User: What chemical problem does this site on the SpoIIAA-like protein from Catalimonadaceae pose for a binder?

Model: It mixes aromatic and aliphatic side chains with charged ones, mostly on loops and partly on a helical stretch. A binder has to cover the greasy parts while leaving the charges with partners or water.

User: Here is the target: MKTIEQKVANLLTTNAQVIHDLALDCLSVTLNGFIPLKQLEAVCQHEFAMIQALGLKKCLVDLRGVKVYAPGSQDLIKDVWFPRVKEEGVQYIAFVVPEDVFGQASMNKAHAKSQQAGALQVEHFRTVADAKAWLLQMAVR

And here is the starting design, a 64-residue minibinder: KKKLSPKEKEALLKEFKKRSKELFEAAENYIKENGIDDEEEKKEVYKTFGEMYKELYKAYKELQ

Model: The binder meets the site with two helices. All structures and outcomes here are computed, not measured by experiment.

User: The first round pairs M52I with E62Q. On binder helix 2, M52 rests against target F34, V68, Y69 and A70, and E62 forms a salt bridge with target K109. Do these mutations make a better binder?

Model: No, a worse one is predicted, with no reliable pose. Branched isoleucine may lack methionine's reach, and glutamine gives up the charge pairing, but either could be responsible.

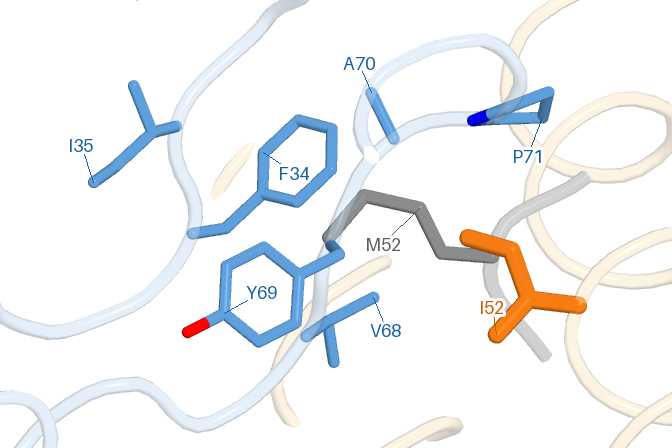
M52I near target F34, V68, Y69 and A70, with the old side chain gray, the new one orange and target residues blue. The close-ups each come from a single predicted structure, whose polar contacts are dashed; the text counts only contacts that most of the models share.

User: Binder E22, on helix 1, pairs with target K67, and binder E51, on helix 2, touches target P71. Do E22W and E51D give better affinity than the running best has?

Model: No, predicted affinity is poorer, and the binder's placement is uncertain. Tryptophan cannot keep the salt bridge and aspartate may fall short of the proline, though their effects cannot be separated.

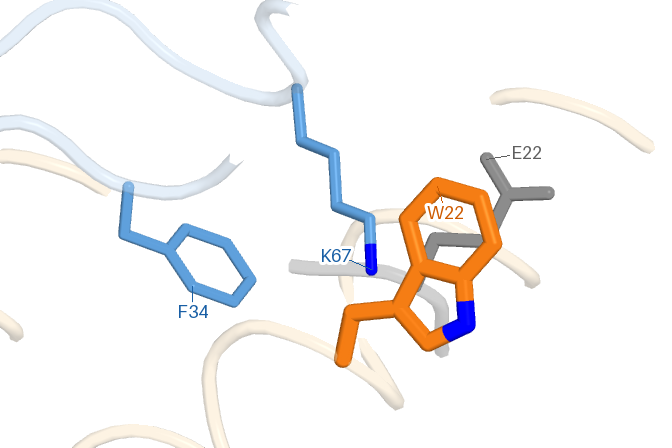
E22W beside target F34 and K67.

User: Binder Y30, on helix 1, lies against target F34 and P36. Is Y30F bad news for binding?

Model: Yes, it is predicted to be, and no dependable pose emerges. Only the hydroxyl is removed, so it may matter, but the original contacts do not show why.

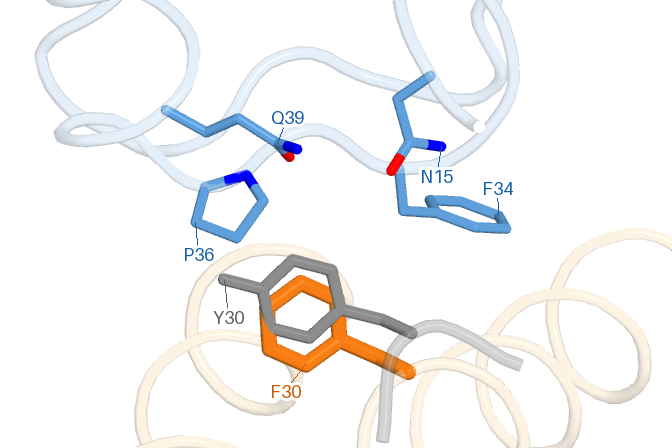
Y30F with target N15, F34, P36 and Q39.

User: Could Y30F combined with F16E boost binding? Binder F16, also on helix 1, contacts target F102.

Model: No, the pair is predicted to reduce binding and leaves the pose unresolved. A carboxylate is a poor partner for a phenyl ring, but Y30F already hurts alone, so the share due to F16E is unknown.

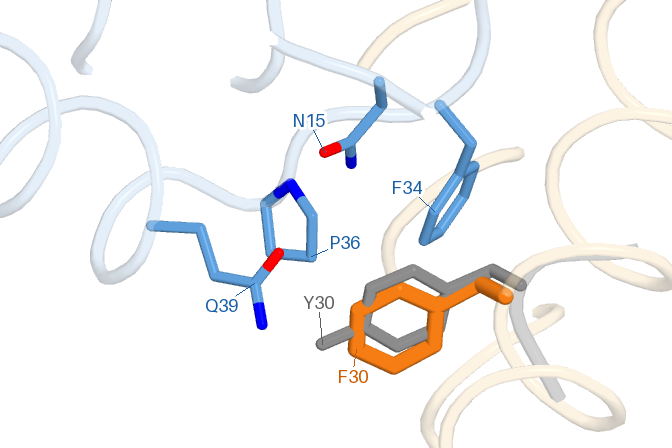
Y30F near target F34 and P36, with the variant laid onto the earlier design's pose.

User: Binder L12, on helix 1, also touches target F102. Does L12M make a better binder?

Model: No, it is predicted to be about the same. Methionine makes no lasting contact with the target, while binder E33 gains a hydrogen bond to target T14. Position 12 seems peripheral.

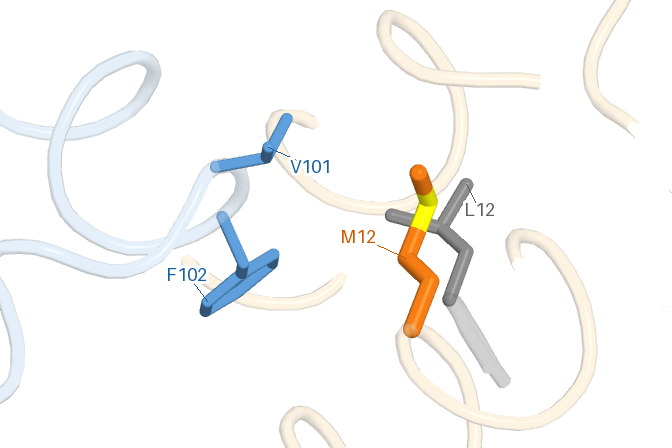
L12M near target V101 and F102.

User: Binder E33, on helix 1, touches target T14, and binder V45, on helix 2, touches target F34. Do E33L and V45M improve affinity over the running best?

Model: No, computed affinity is poorer, without a trustworthy pose. Leucine cannot hydrogen-bond to threonine through its side chain, and methionine might crowd the ring, but neither is tried alone.

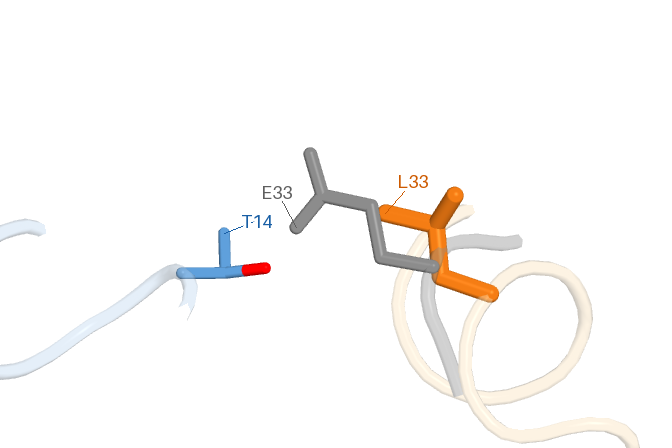
E33L beside target T14.

User: Binder E51 touches target P71, and binder L63, near the end of helix 2, covers target V101 and F102. Are E51R and L63H bad news for binding?

Model: No, the prediction is neither good nor bad. Arginine still meets the proline, and histidine keeps V101 but loses F102. Binder E15 and R19 shed like-charge encounters with target D100 and K67 respectively, while binder K18 acquires one with K67. These changes may offset each other.

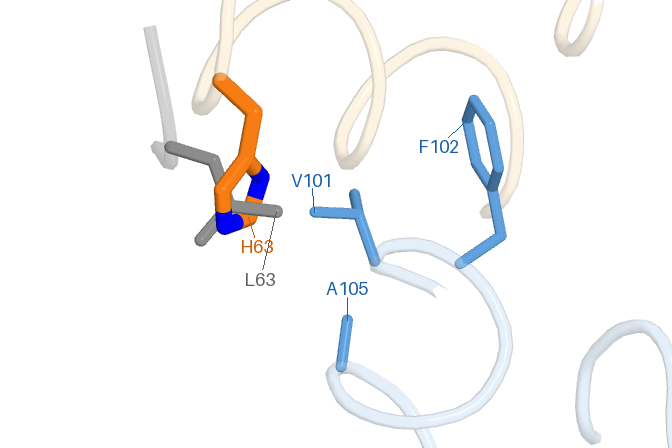
L63H with target V101, F102 and A105.

User: Binder R19, on helix 1, forms a salt bridge with target D100 and also presses against positively charged target K67. Could R19K boost binding?

Model: Yes, it is predicted to, and it becomes the running best. Lysine keeps the contact and salt bridge with D100 but no longer lies against K67. Less crowding between like charges is a plausible reason.

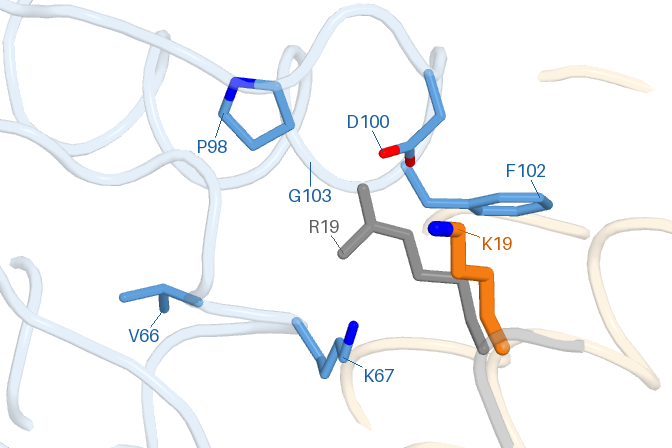
R19K among target K67, D100 and F102.

User: Binder M52 now lies against target F34, V68 and A70. Does M52Y make a better binder?

Model: No, a far worse one by prediction, with no credible pose. This patch is largely nonpolar, and tyrosine may fit badly or bury its hydroxyl without a partner.

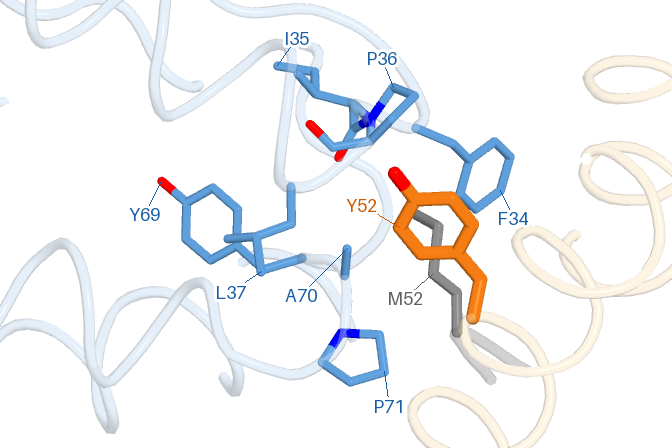
M52Y facing target F34, I35, P36, Y69 and A70.

User: Binder F16 contacts target F102. Does F16W give better affinity than the running best has?

Model: No, modelled affinity is about equal. Tryptophan meets the same ring and reaches nothing new, so its extra area appears to go unused.

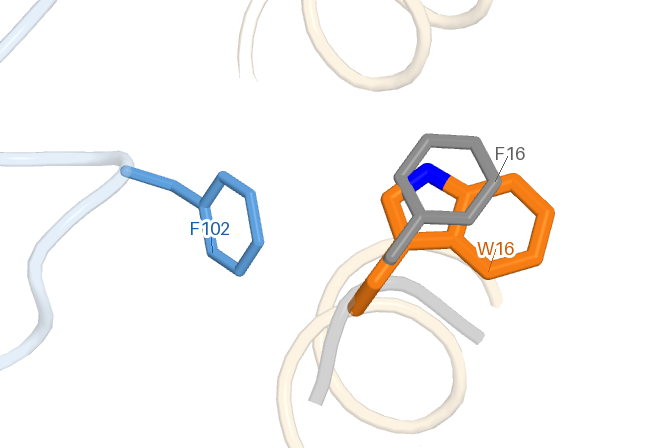
F16W beside target F102.

User: Binder E51 touches target P71, while binder A59, on helix 2, only grazes target F102. Are E51F and A59L bad news for binding?

Model: Yes, very bad news in the prediction, and the pose cannot be assigned. Phenylalanine may be awkward at a possibly exposed position, or leucine may be the wrong shape for its space. This round cannot tell which.

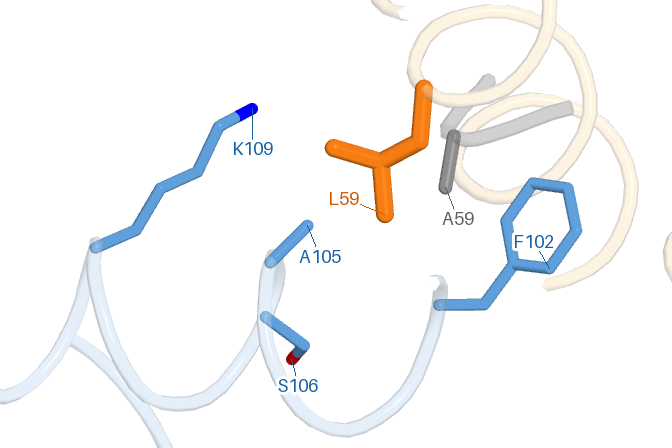
A59L near target F102, A105, S106 and K109.

User: Binder L23, on helix 1, sits against target K67 and V68. Could L23S boost binding?

Model: No, it is expected to reduce binding, and no convincing pose is found. Small, polar serine probably leaves uncovered the nonpolar surface that leucine shields.

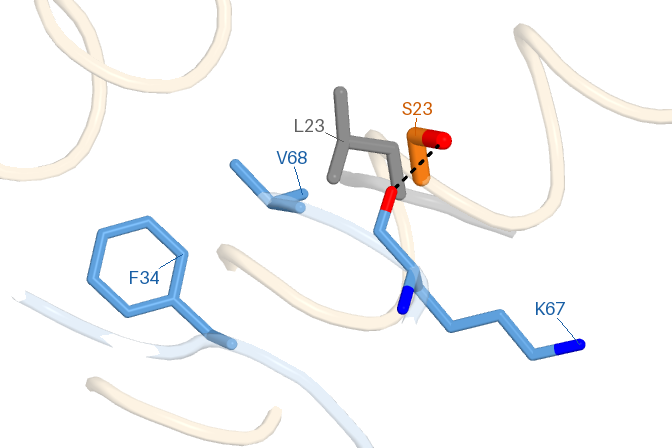
L23S with target F34, K67 and V68.

User: Does A59I, replacing the alanine that just brushes target F102, make a better binder?

Model: Yes, the prediction says it does, and this is the new running best. Isoleucine nestles against target F102, A105 and S106, although binder L63 loses touch with F102. It likely fills space that alanine leaves empty. The earlier leucine came with E51F, so the two isomers cannot be compared directly.

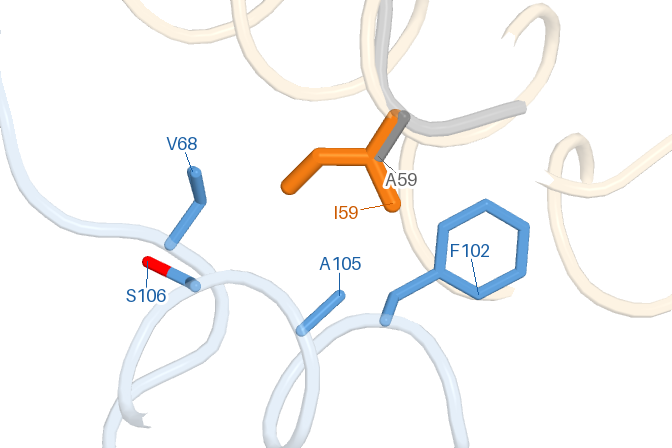
A59I with target F102, A105 and S106.

User: Binder L23 now contacts target V68. Does L23E give better affinity than the running best has?

Model: No, predicted affinity is far poorer, and the placement is unreliable. Burying a charge beside valine is probably costly. Together with the serine result, this suggests position 23 needs a hydrophobic side chain.

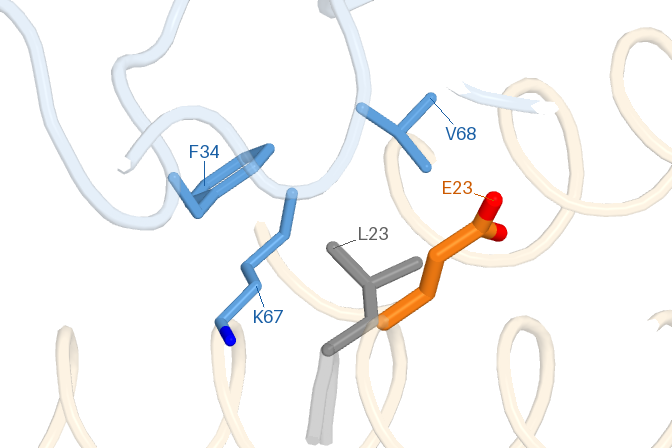
L23E near target F34, K67 and V68.

User: Binder E15, on helix 1, touches target F102 and sits near the like charge of target D100. Binder M52 meets target F34, V68 and A70. Are E15H and M52F bad news for binding?

Model: No, they are predicted to be good news, and both join the running best. Histidine stays against F102 and hydrogen-bonds to D100. Phenylalanine keeps methionine's partners and adds target I35, P36 and Y69.

The surroundings shift too. Binder E22 and L23 gain contact with target F34, and binder E55 hydrogen-bonds to target Q74, while binder L12, L23 and A26 leave target F102, V68 and G33 respectively.

Relieved repulsion and fuller packing could both help, so neither mutation gets sole credit. The contrast with M52Y suggests tyrosine's hydroxyl was the trouble, though the backgrounds differ.

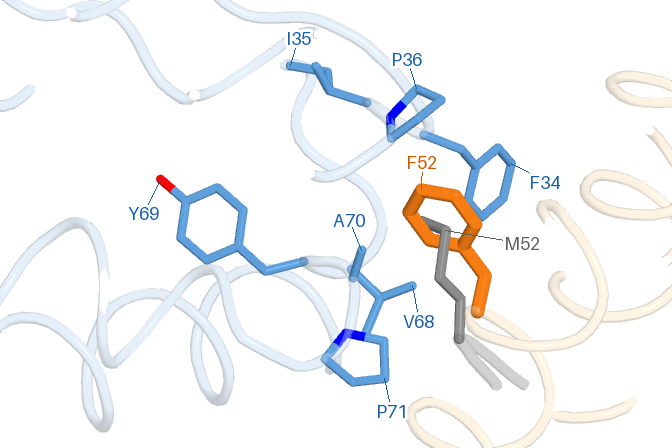
M52F among target F34, I35, P36, V68, Y69 and A70.

User: In this running best, binder K19 touches target K67, D100 and F102. It forms a salt bridge with the aspartate but is again close to the lysine's charge. Could K19V boost binding?

Model: Yes, the prediction favors it, making it the running best. Valine gives up the salt bridge and sits against target F34 and F102. Binder L63 regains F102, and binder K18 comes near the charge of target K67.

As with R19K, moving positive charge at this position away from K67 may help. Nonpolar contact with the rings seems worth more than the ion pair, perhaps because binder H15 already partners D100.

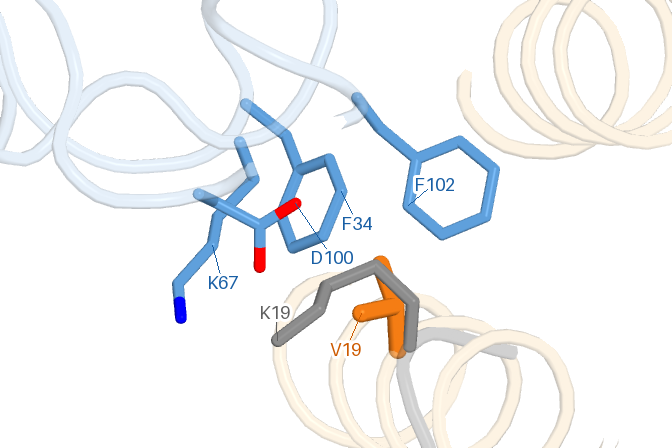
K19V with target F34, K67, D100 and F102.

User: On binder helix 2, K61 has no persistent target contact, and L63 covers target V101 and F102. Do K61L and L63M make a better binder?

Model: No, the computed result is about the same. Leucine at 61 also stays clear of the target, and methionine keeps the partners of L63, so the interface probably changes little.

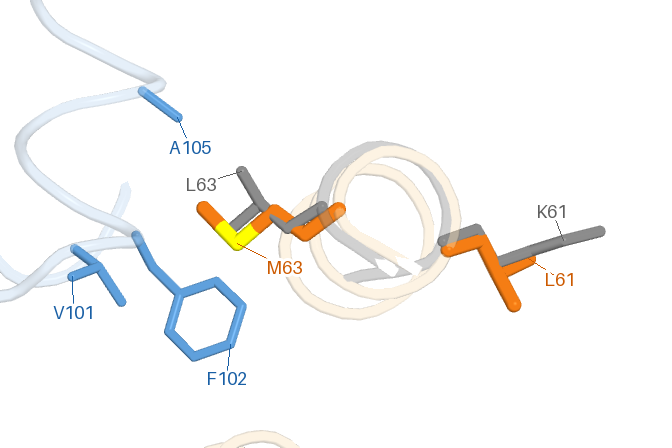
L63M and K61L, shown with target V101, F102 and A105.

User: Binder H15 touches target D100 and F102 and hydrogen-bonds to the aspartate. Does H15Y give better affinity than the running best has?

Model: No, predicted affinity is far poorer. Tyrosine lies against target V101 and F102 but loses D100 altogether. Its hydroxyl is presumably too far out to replace histidine's ring nitrogen, leaving the aspartate without that partner.

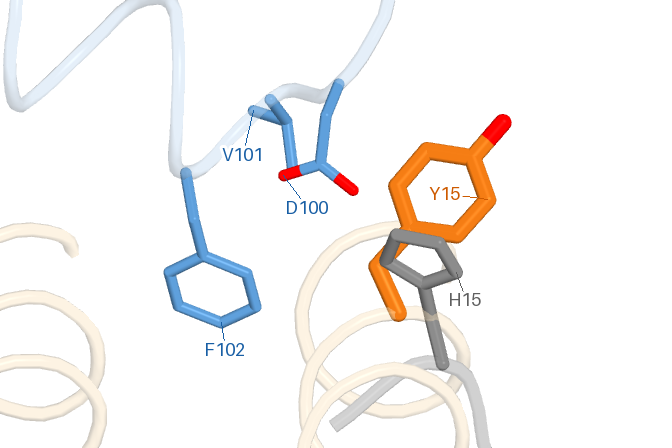
H15Y beside target D100, V101 and F102.

User: Which design is best overall?

Model: The one carrying E15H, R19V (by way of lysine), M52F and A59I. It is predicted to bind far better than the start, and its interface is modelled with confidence.

Its sequence is: KKKLSPKEKEALLKHFKKVSKELFEAAENYIKENGIDDEEEKKEVYKTFGEFYKELYKIYKELQ

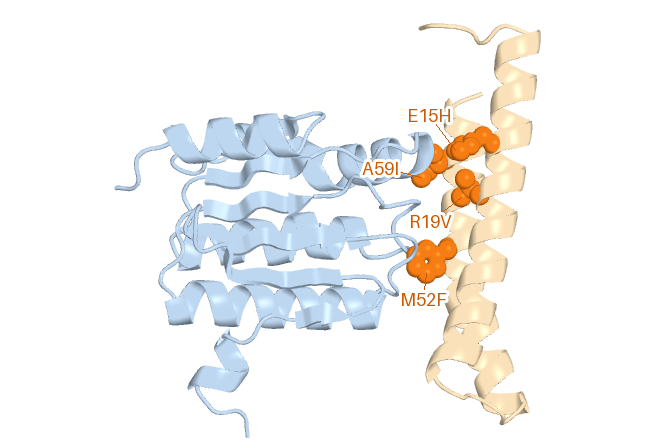
The final complex, with the target pale blue, the binder pale orange and side chains that differ from the start as orange spheres.

User: What does this target want from a binder?

Model: The predictions favor nonpolar cover around target F34 and F102. On the F34 side, that means leucine at binder position 23 and phenylalanine at 52, which also spans the loop from target V68 to A70. Around F102, it means an aromatic ring at 16 and isoleucine at 59, supported by binder L56, Y60 and L63. Valine at 19 links the two target rings.

For the polar groups, the predictions favor histidine at 15, hydrogen-bonded to target D100. The best design also keeps binder E22 paired with target K67, binder E55 and E62 with target K109, and binder E33 with target T14, though none is tested alone. Positions 12, 61 and 63 appear more forgiving.

The predictions argue against serine or glutamate at 23, tyrosine at 15 or 52, removing the hydroxyl of binder Y30, and a long, positively charged side chain at 19 beside target K67.